# Mutating a nanobody against a DUF892 family protein

The target was a DUF892 family protein from Chloroflexota.

Target sequence: MTHENSVALLTQFVKAHLERLVLLREFRKTVDDPYFKSALSFTIEDTQEAIARASSRLRQLGEIATSKISDETSEKLLRQGSTRRTPADKIRFVHKGLVMQMAWYDTYVKALRDDPDTQATLVALAEQARLRLERWENMMDELKVSPDKSV

Starting nanobody, numbered sequentially rather than by an antibody scheme: QVQLQESGGGLVQAGSSLRLACAATGSISGIQQVGWYRQAPGKQRGMVAIILQNGATLYADSVKGRFTISRDNAKNTVYLQMNSLKPEDTATYYCHAADFFGLGSDPDDFEYWGQGTQVTVSS

Backbone model:
Amino acid sequence: MTHENSVALLTQFVKAHLERLVLLREFRKTVDDPYFKSALSFTIEDTQEAIARASSRLRQLGEIATSKISDETSEKLLRQGSTRRTPADKIRFVHKGLVMQMAWYDTYVKALRDDPDTQATLVALAEQARLRLERWENMMDELKVSPDKSV
Amino acid sequence: QVQLQESGGGLVQAGSSLRLACAATGSISGIQQVGWYRQAPGKQRGMVAIILQNGATLYADSVKGRFTISRDNAKNTVYLQMNSLKPEDTATYYCHAADFFGLGSDPDDFEYWGQGTQVTVSS
């Protein structure tokens, strides 16, 4: 059984979602539109739930999930996020991350067939991610923001 | 913007070794995965070996014990050491890198493929 792969993937997942929270919270602070602000609040809560579920499975595997991002990493992420100046740019940035998260699940669910409990955890997380993406895209349609202004 | 360049392919006899290299230009900050995929004529592209940002590795069953993926962060390069090559390893080998979580500096592209390098293993 390859529990090492389960631990590696869940650890990557938790760290990446903690990093996403840094950006989402910063965007929520600076956005004025109530619909966009509400969508960010829901996405932050969904992301926290995903972290909690992945962290719970890590603990079941005998591991401790990280709960903190270094100050250096946070500053780097905030600099990258600041290049998304308009509300539409921020919406597109979050959207691209949500789309790519689906590809992560497509890549790795099958890699865990030797750990069916972790595989089931990823399947459940994938369904929540799909719904999160759908909600974000519904907001984009309502606010008339296309997925990529330069393509 | 990340660009990937493969090298090290060639024609070799069965039982030989080859070392593929995938050199990345541009920032790979936020890239969670770099790996090798291969495609033989008439088949779909399939995963060969993947190295995660934290150093964990995954391999296709057909190459376990024969192939080793490794990374040199100073050179921005990922290697695939291929030992005990078999005719069925004949394929075009592609380097792949992915930012699955949108954490990289590239605002437009989250997934990158090289142009491919040919490996041909004769009996």

Every structure and binding outcome here was predicted from a model, not measured.

1. The binder mutations were N54D, G102D, G104L and D108N. Asp108 had formed a salt bridge and a backbone hydrogen bond with target Lys96, while Asn54 and both glycines only grazed the target. With these mutations introduced, predicted binding was looser than for the starting design, which remained the incumbent. The pose shifted, and although Leu104 lay against target Gln80, neither Asp54 nor Asn108 held a contact. Removing the charge that paired with Lys96 may have contributed.

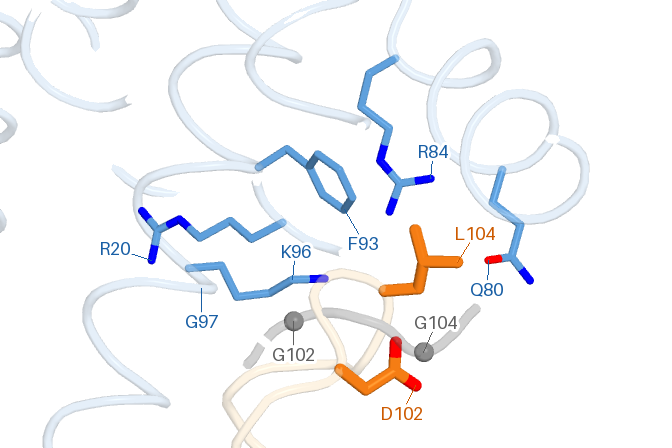
G104L and G102D near target Arg20, Gln80, Phe93 and Lys96, with old side chains gray, new ones orange and target residues blue. Here and below, any dashes link polar atoms that lie close in one sampled model; the discussion ignores those that don't recur across predictions.

2. This mutant carried T57L, F100L and F101W. Thr57 had brushed target Asn5. In the binder's CDR3 loop, Phe100 had rested on target Met100, Ala103, Trp104 and Tyr108, and Phe101 on target Ala16, His17, Gln101 and Trp104. Benchmarked against the incumbent, the mutant ranked lower for predicted binding. Leu100 kept only Met100 and Trp104, and Trp101 scarcely reached target Ala16 and Arg20. Leucine probably covered the hydrophobic patch less fully, while tryptophan may have been too bulky to settle in.

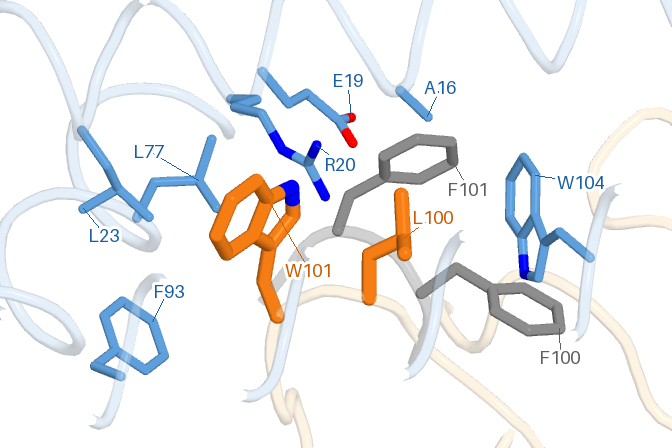
F101W and F100L near target Ala16, Arg20 and Trp104, with the old binder superimposed on the new pose.

3. Q32H, N54I and D106Y came together. Gln32, in CDR1, had packed against target Gln12 and shared a backbone hydrogen bond with it, while Asn54 and Asp106 skimmed target Ala8 and Arg84, respectively. The target was predicted to associate less readily with this mutant than with the incumbent. Ile54 packed against Ala8, but His32 and Tyr106 made only glancing contacts. The lost hold on Gln12 plausibly outweighed the added hydrophobic contact.

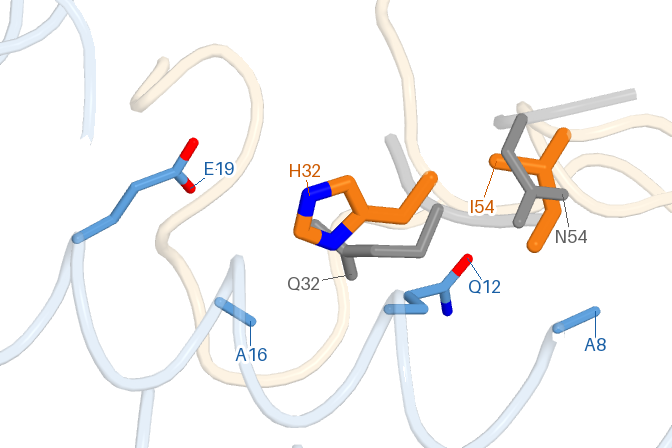
Q32H and N54I beside target Ala8, Gln12, Ala16 and Glu19.

4. The mutations were L52F, L58V, F101L and S105D. In CDR2, Leu52 had contacted target Ala8 and Tyr108, and Leu58 target Asn5 and Tyr108. Phe101 had bridged the target helices bearing Ala16 and Trp104, and Ser105 had grazed target Gln80. Predicted affinity versus the incumbent was higher, and all four mutations were carried forward. In a shifted pose, Phe52 covered target Ala8, Leu9 and Gln12, and Val58 met target Asn5 and Leu9. Leu101 lay against target Glu19, Arg20 and Leu23, while Asp105 had no stable partner. The reshaped hydrophobic surface probably fitted the helices better, though no single mutation could be credited.

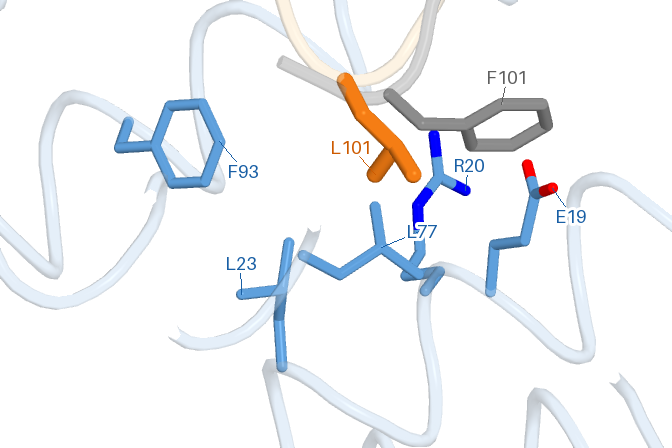
F101L near target Glu19, Arg20, Leu23 and Leu77, with the old binder superimposed on the new pose.

5. This mutant combined N54L, T57A and E111W. Asn54 had lightly touched target Thr11, Thr57 had skimmed target Glu4, Asn5 and Ala8, and Glu111 had leaned on target Met100. The mutant was expected to bind much less tightly than the incumbent. Leu54 reached target Lys15 and Trp111 target Ala103, but binder Met47 and Phe110 lost their packing against target Thr107 and Phe93, respectively. The large indole may have disturbed its neighbors, although the contacts did not explain so steep a drop.

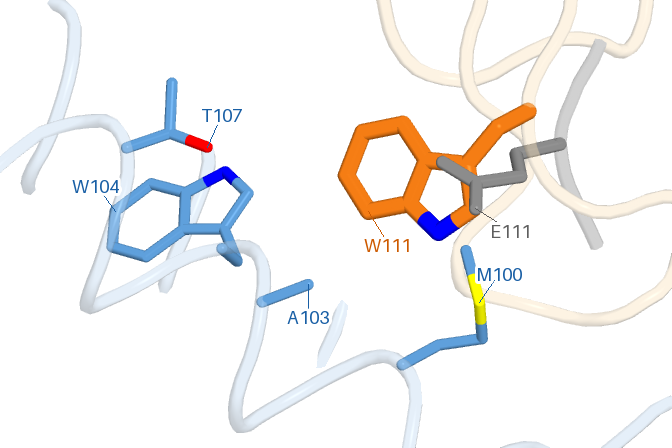
E111W beside target Met100, Ala103, Trp104 and Thr107.

6. The binder received G30A, F52S and F110S. Gly30 had brushed target Lys76, Phe52 had covered target Ala8, Leu9 and Gln12, and Phe110 had sat against target Phe93, Lys96, Gly97 and Met100. Introducing these mutations gave far looser predicted binding than the incumbent's. No reliable pose emerged from which to read new contacts. Replacing two aromatic rings with small polar serines likely removed much of the surface that binding would bury.

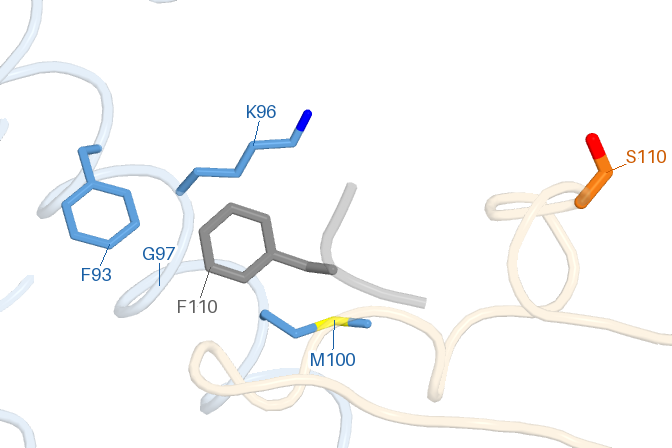
F110S near target Phe93, Lys96, Gly97 and Met100, with the mutant superimposed on the earlier design's pose.

7. V58M, A98W and D108E were tried together. Val58 had contacted target Asn5 and Leu9, Ala98 had grazed target Met100, and Asp108 had shared a backbone hydrogen bond with target Lys96. Set against the incumbent, the mutant ranked lower for computed binding. Met58 additionally reached target Tyr108 and Ala111, and Trp98 spread across the patch around target Trp104. However, Glu108 held no contact, and binder Met47, Phe100 and Phe110 each lost packing. The added bulk seemingly won its contacts at the expense of existing ones.

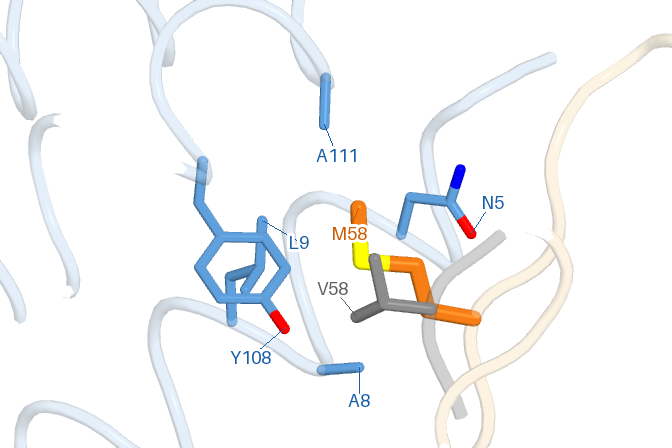
V58M among target Asn5, Leu9, Tyr108 and Ala111.

8. The mutations were G30N, Q53D and N54T. Gln53 had hydrogen-bonded to target Lys15, while Gly30 and Asn54 just reached target Lys76 and Thr11, respectively. In the model, the target associated more readily with this mutant, which became the incumbent. Asp53 formed a salt bridge with Lys15 and a hydrogen bond with target Gln12, Thr54 packed against Lys15, and Asn30 still only brushed Lys76. Binder Ser29 also gained a hydrogen bond to Lys76. Pairing a carboxylate with the positive Lys15 was a plausible benefit, though it was never tested alone.

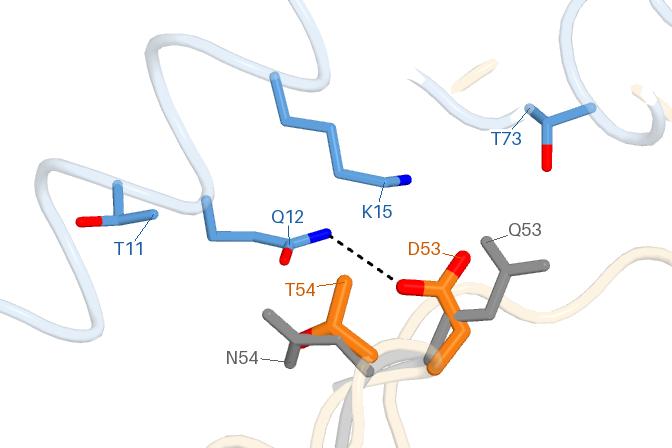
Q53D and N54T beside target Thr11, Gln12 and Lys15.

9. This mutant paired F52K with D99P. Phe52 had lain across target Ala8, Leu9 and Gln12, whereas Asp99 had no lasting target contact. Modeled affinity relative to the incumbent was far lower. The binder could not be placed with confidence. Lysine would have put a charge against a largely nonpolar patch, and proline may have distorted the CDR3 backbone, so either could have been responsible.

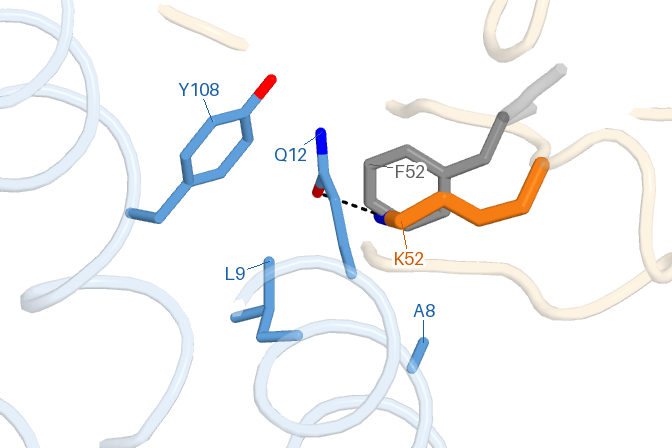
F52K with target Ala8, Leu9, Gln12 and Tyr108.

10. L101S and L103I both altered CDR3. Leu101 had rested on target Glu19, and Leu103 on target Lys76 and Leu77, with a backbone hydrogen bond to target Gln80. The mutant was expected to bind less tightly than the incumbent. Ser101 exchanged packing for a backbone hydrogen bond to target Arg20, while Ile103 contacted target Leu23, Leu77 and Phe93 without the Gln80 bond. Lost nonpolar surface at 101, or isoleucine's different branching at 103, may have worsened the fit.

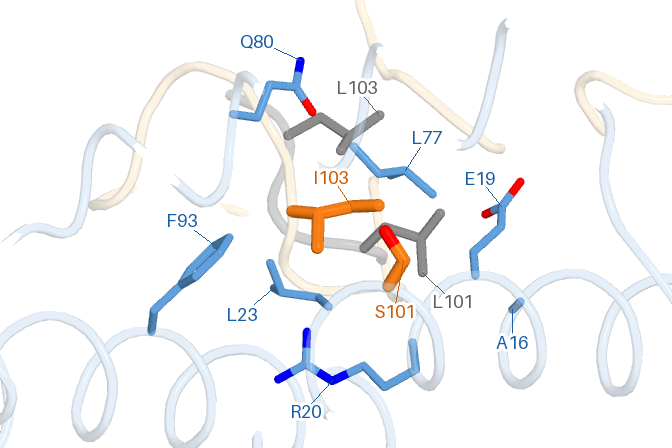
L103I and L101S among target Glu19, Arg20, Leu23, Leu77 and Phe93.

11. The binder received Q33F, F52R, D99Y and F100Y. Gln33 had hydrogen-bonded to target Tyr108, Phe52 had covered the patch around target Leu9, and Asp99 had lacked a steady partner. Phe100 had packed against target Met100 and Trp104, with a backbone hydrogen bond to target Arg20. With these mutations in place, computed binding was far looser than the incumbent's. No trustworthy pose was found. A positive charge at 52 was again a suspect, but the three new aromatic side chains might also have crowded the interface.

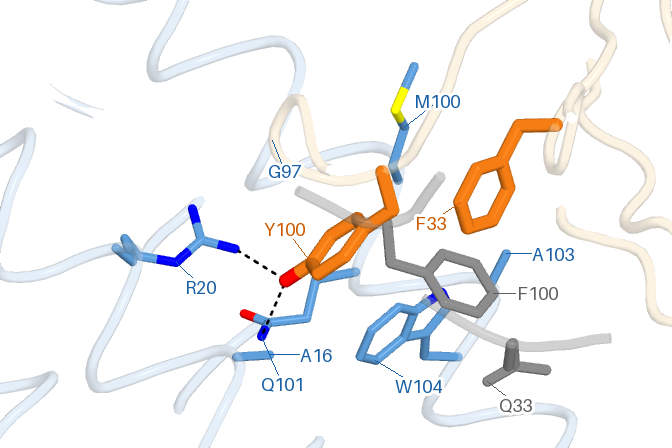
F100Y and Q33F with target Arg20, Met100, Gln101 and Trp104.

12. N30R, I50R, Y59R and F100R introduced four arginines. Asn30 had grazed target Lys76, Ile50 had leaned on target Tyr108, Tyr59 had made a backbone hydrogen bond to target Asn5, and Phe100 had covered target Met100 and Trp104. Compared with the incumbent, the mutant ranked lower for predicted binding. Arg50 added a hydrogen bond to Tyr108 and Arg59 a salt bridge with target Glu4, but Arg100 found no stable contact. The new polar pairings apparently could not repay the loss of hydrophobic packing.

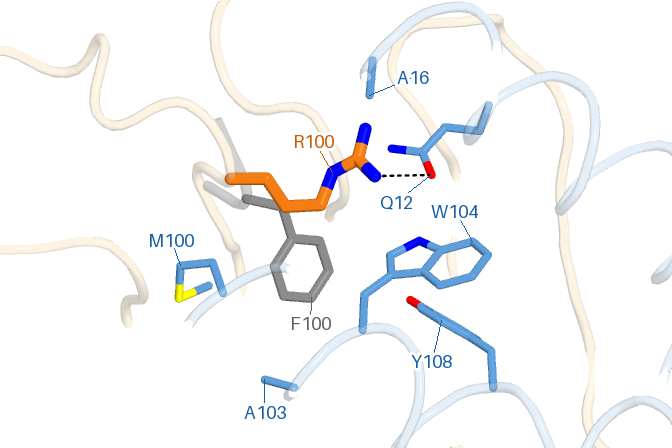
F100R near target Met100, Ala103, Trp104 and Tyr108.

13. This mutant carried D99I, L101R and G104D. Asp99 had made no consistent contact, Leu101 had lain against target Glu19, and Gly104 had brushed target Gln80. The target was predicted to associate far less readily with this mutant than with the incumbent. Yet Arg101 formed a salt bridge with Glu19, as did binder Asp105 with target Arg84, while binder Ser29 lost its bond to target Lys76. These contacts hardly explained the drop. Exposed salt bridges often contribute little, and Asp99 or Gly104 may have helped shape the loop.

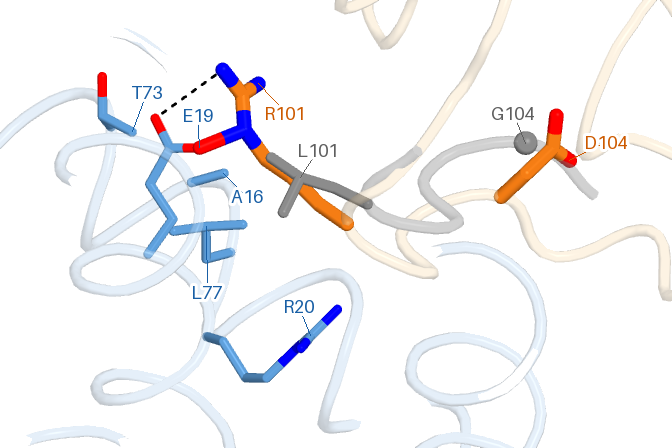
L101R and G104D with target Ala16, Glu19, Arg20 and Leu77.

14. The mutations were I50P, F52M and P107R. Ile50 had contacted target Tyr108, Phe52 had spanned target Ala8, Leu9 and Gln12, and Pro107 had skimmed target Lys96. Computed affinity versus the incumbent was much lower. Pro50 retained Tyr108, but Met52 no longer covered Ala8, and Arg107 had no steady partner. Binder Thr54 and Leu103 also lost packing. Flexible methionine was probably a poor substitute for a flat ring, and proline may have strained the strand leading into CDR2.

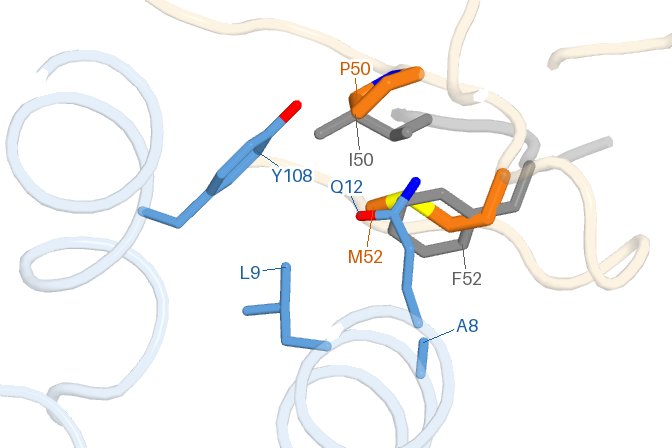
F52M and I50P beside target Ala8, Leu9, Gln12 and Tyr108.

15. F52Y, L103I and D105F came together. Phe52 had covered target Ala8, Leu9 and Gln12, and Leu103 target Lys76 and Leu77. Both Leu103 and Asp105 had hydrogen-bonded to target Gln80, the leucine through its backbone. The mutant was expected to bind far less tightly than the incumbent. Tyr52 lost Ala8, Ile103 held no contact, and Phe105 merely grazed Gln80. Even an added hydroxyl may have been unwelcome at 52, though the loosened CDR3 offered an equally good explanation.

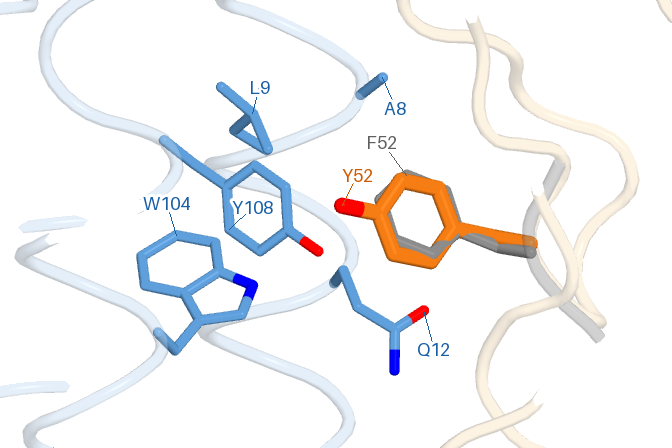
F52Y among target Ala8, Leu9, Gln12, Trp104 and Tyr108.

16. This mutant paired A56G with Y59L in CDR2. Ala56 had rested on target Ala8, and Tyr59 had made a backbone hydrogen bond to target Asn5. Introducing the pair gave tighter predicted binding than the incumbent's, and both were kept. Leu59 preserved the Asn5 bond, while Gly56 only brushed Ala8. Elsewhere, binder Asn30 gained a hydrogen bond to target Lys76 and framework Tyr37 met target Trp104, although binder Asp53 came near the similarly charged target Glu19. The local contacts did not explain the gain, but smaller side chains perhaps let the binder settle better.

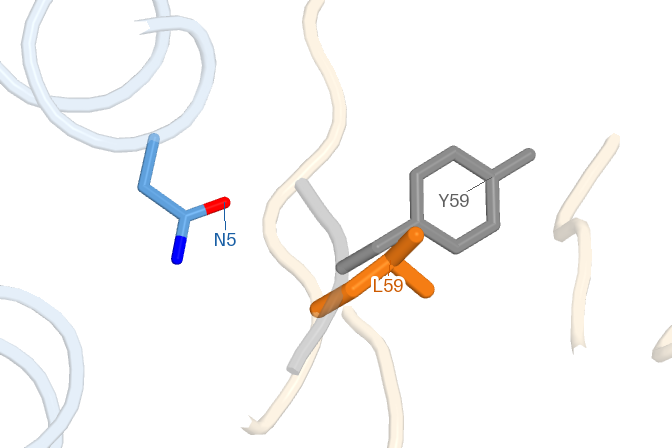
Y59L beside target Asn5.

17. The binder received A98N, P107D and D109E. Ala98 had grazed target Trp104, Pro107 had lain against target Asp148 and Ser150, and Asp109 had lacked a stable contact. Benchmarked against the incumbent, the mutant ranked about equally for predicted binding and was not adopted. Asn98 skimmed target Met100 and Trp104, while Asp107 and Glu109 had no steady partners. Binder Asp108 gained a salt bridge with target Arg84 and a backbone hydrogen bond to target Lys96, possibly offsetting the lost packing.

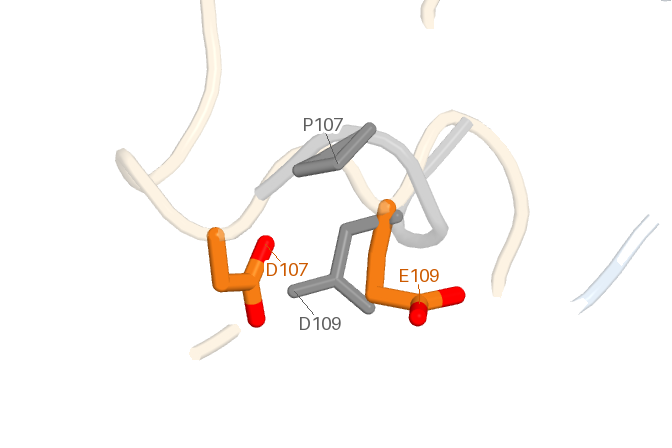
P107D and D109E, with the old binder superimposed on the new pose and no target residue near enough to draw.

The best design overall was mutant 16, carrying G30N, L52F, Q53D, N54T, A56G, L58V, Y59L, F101L and S105D. Its predicted binding was far better than the starting design's, and its interface was modeled with confidence.

Final sequence: QVQLQESGGGLVQAGSSLRLACAATGSISNIQQVGWYRQAPGKQRGMVAIIFDTGGTVLADSVKGRFTISRDNAKNTVYLQMNSLKPEDTATYYCHAADFLGLGDDPDDFEYWGQGTQVTVSS

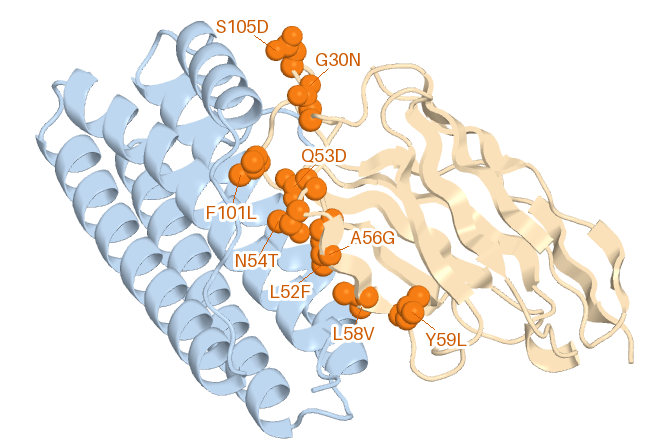
The whole final complex, with the target pale blue, the binder pale orange and side chains that differ from the start as orange spheres.

Because mutations always came in groups, the preferences at individual positions remained inferences. The predictions favored a hydrophobic core, with binder Phe52 against target Ala8, Leu9, Gln12 and Tyr108, and binder Phe100 against target Trp104 and Tyr108. Every mutant that replaced Phe52 fared far worse, and every one that replaced Phe100 also lost ground. Leucines suited binder positions 101 and 103, near target Leu77, supported by a compact Val58 on target Asn5 and Leu9 and by Phe110 on target Met100.

Around that core, the predictions favored modestly sized polar side chains: binder Asp53 and Thr54 at target Lys15, Ser29 and Asn30 at target Lys76, Gln33 at target Tyr108, and Asp105 at target Gln80. Binder Gly56 and Leu59 were favored as a pair. The predictions argued against positive charges at binder positions 52, 100 and 101, tryptophan at 98, 101 or 111, replacing Asp99 despite its lack of target contacts, and giving up hydrophobic packing to gain a salt bridge.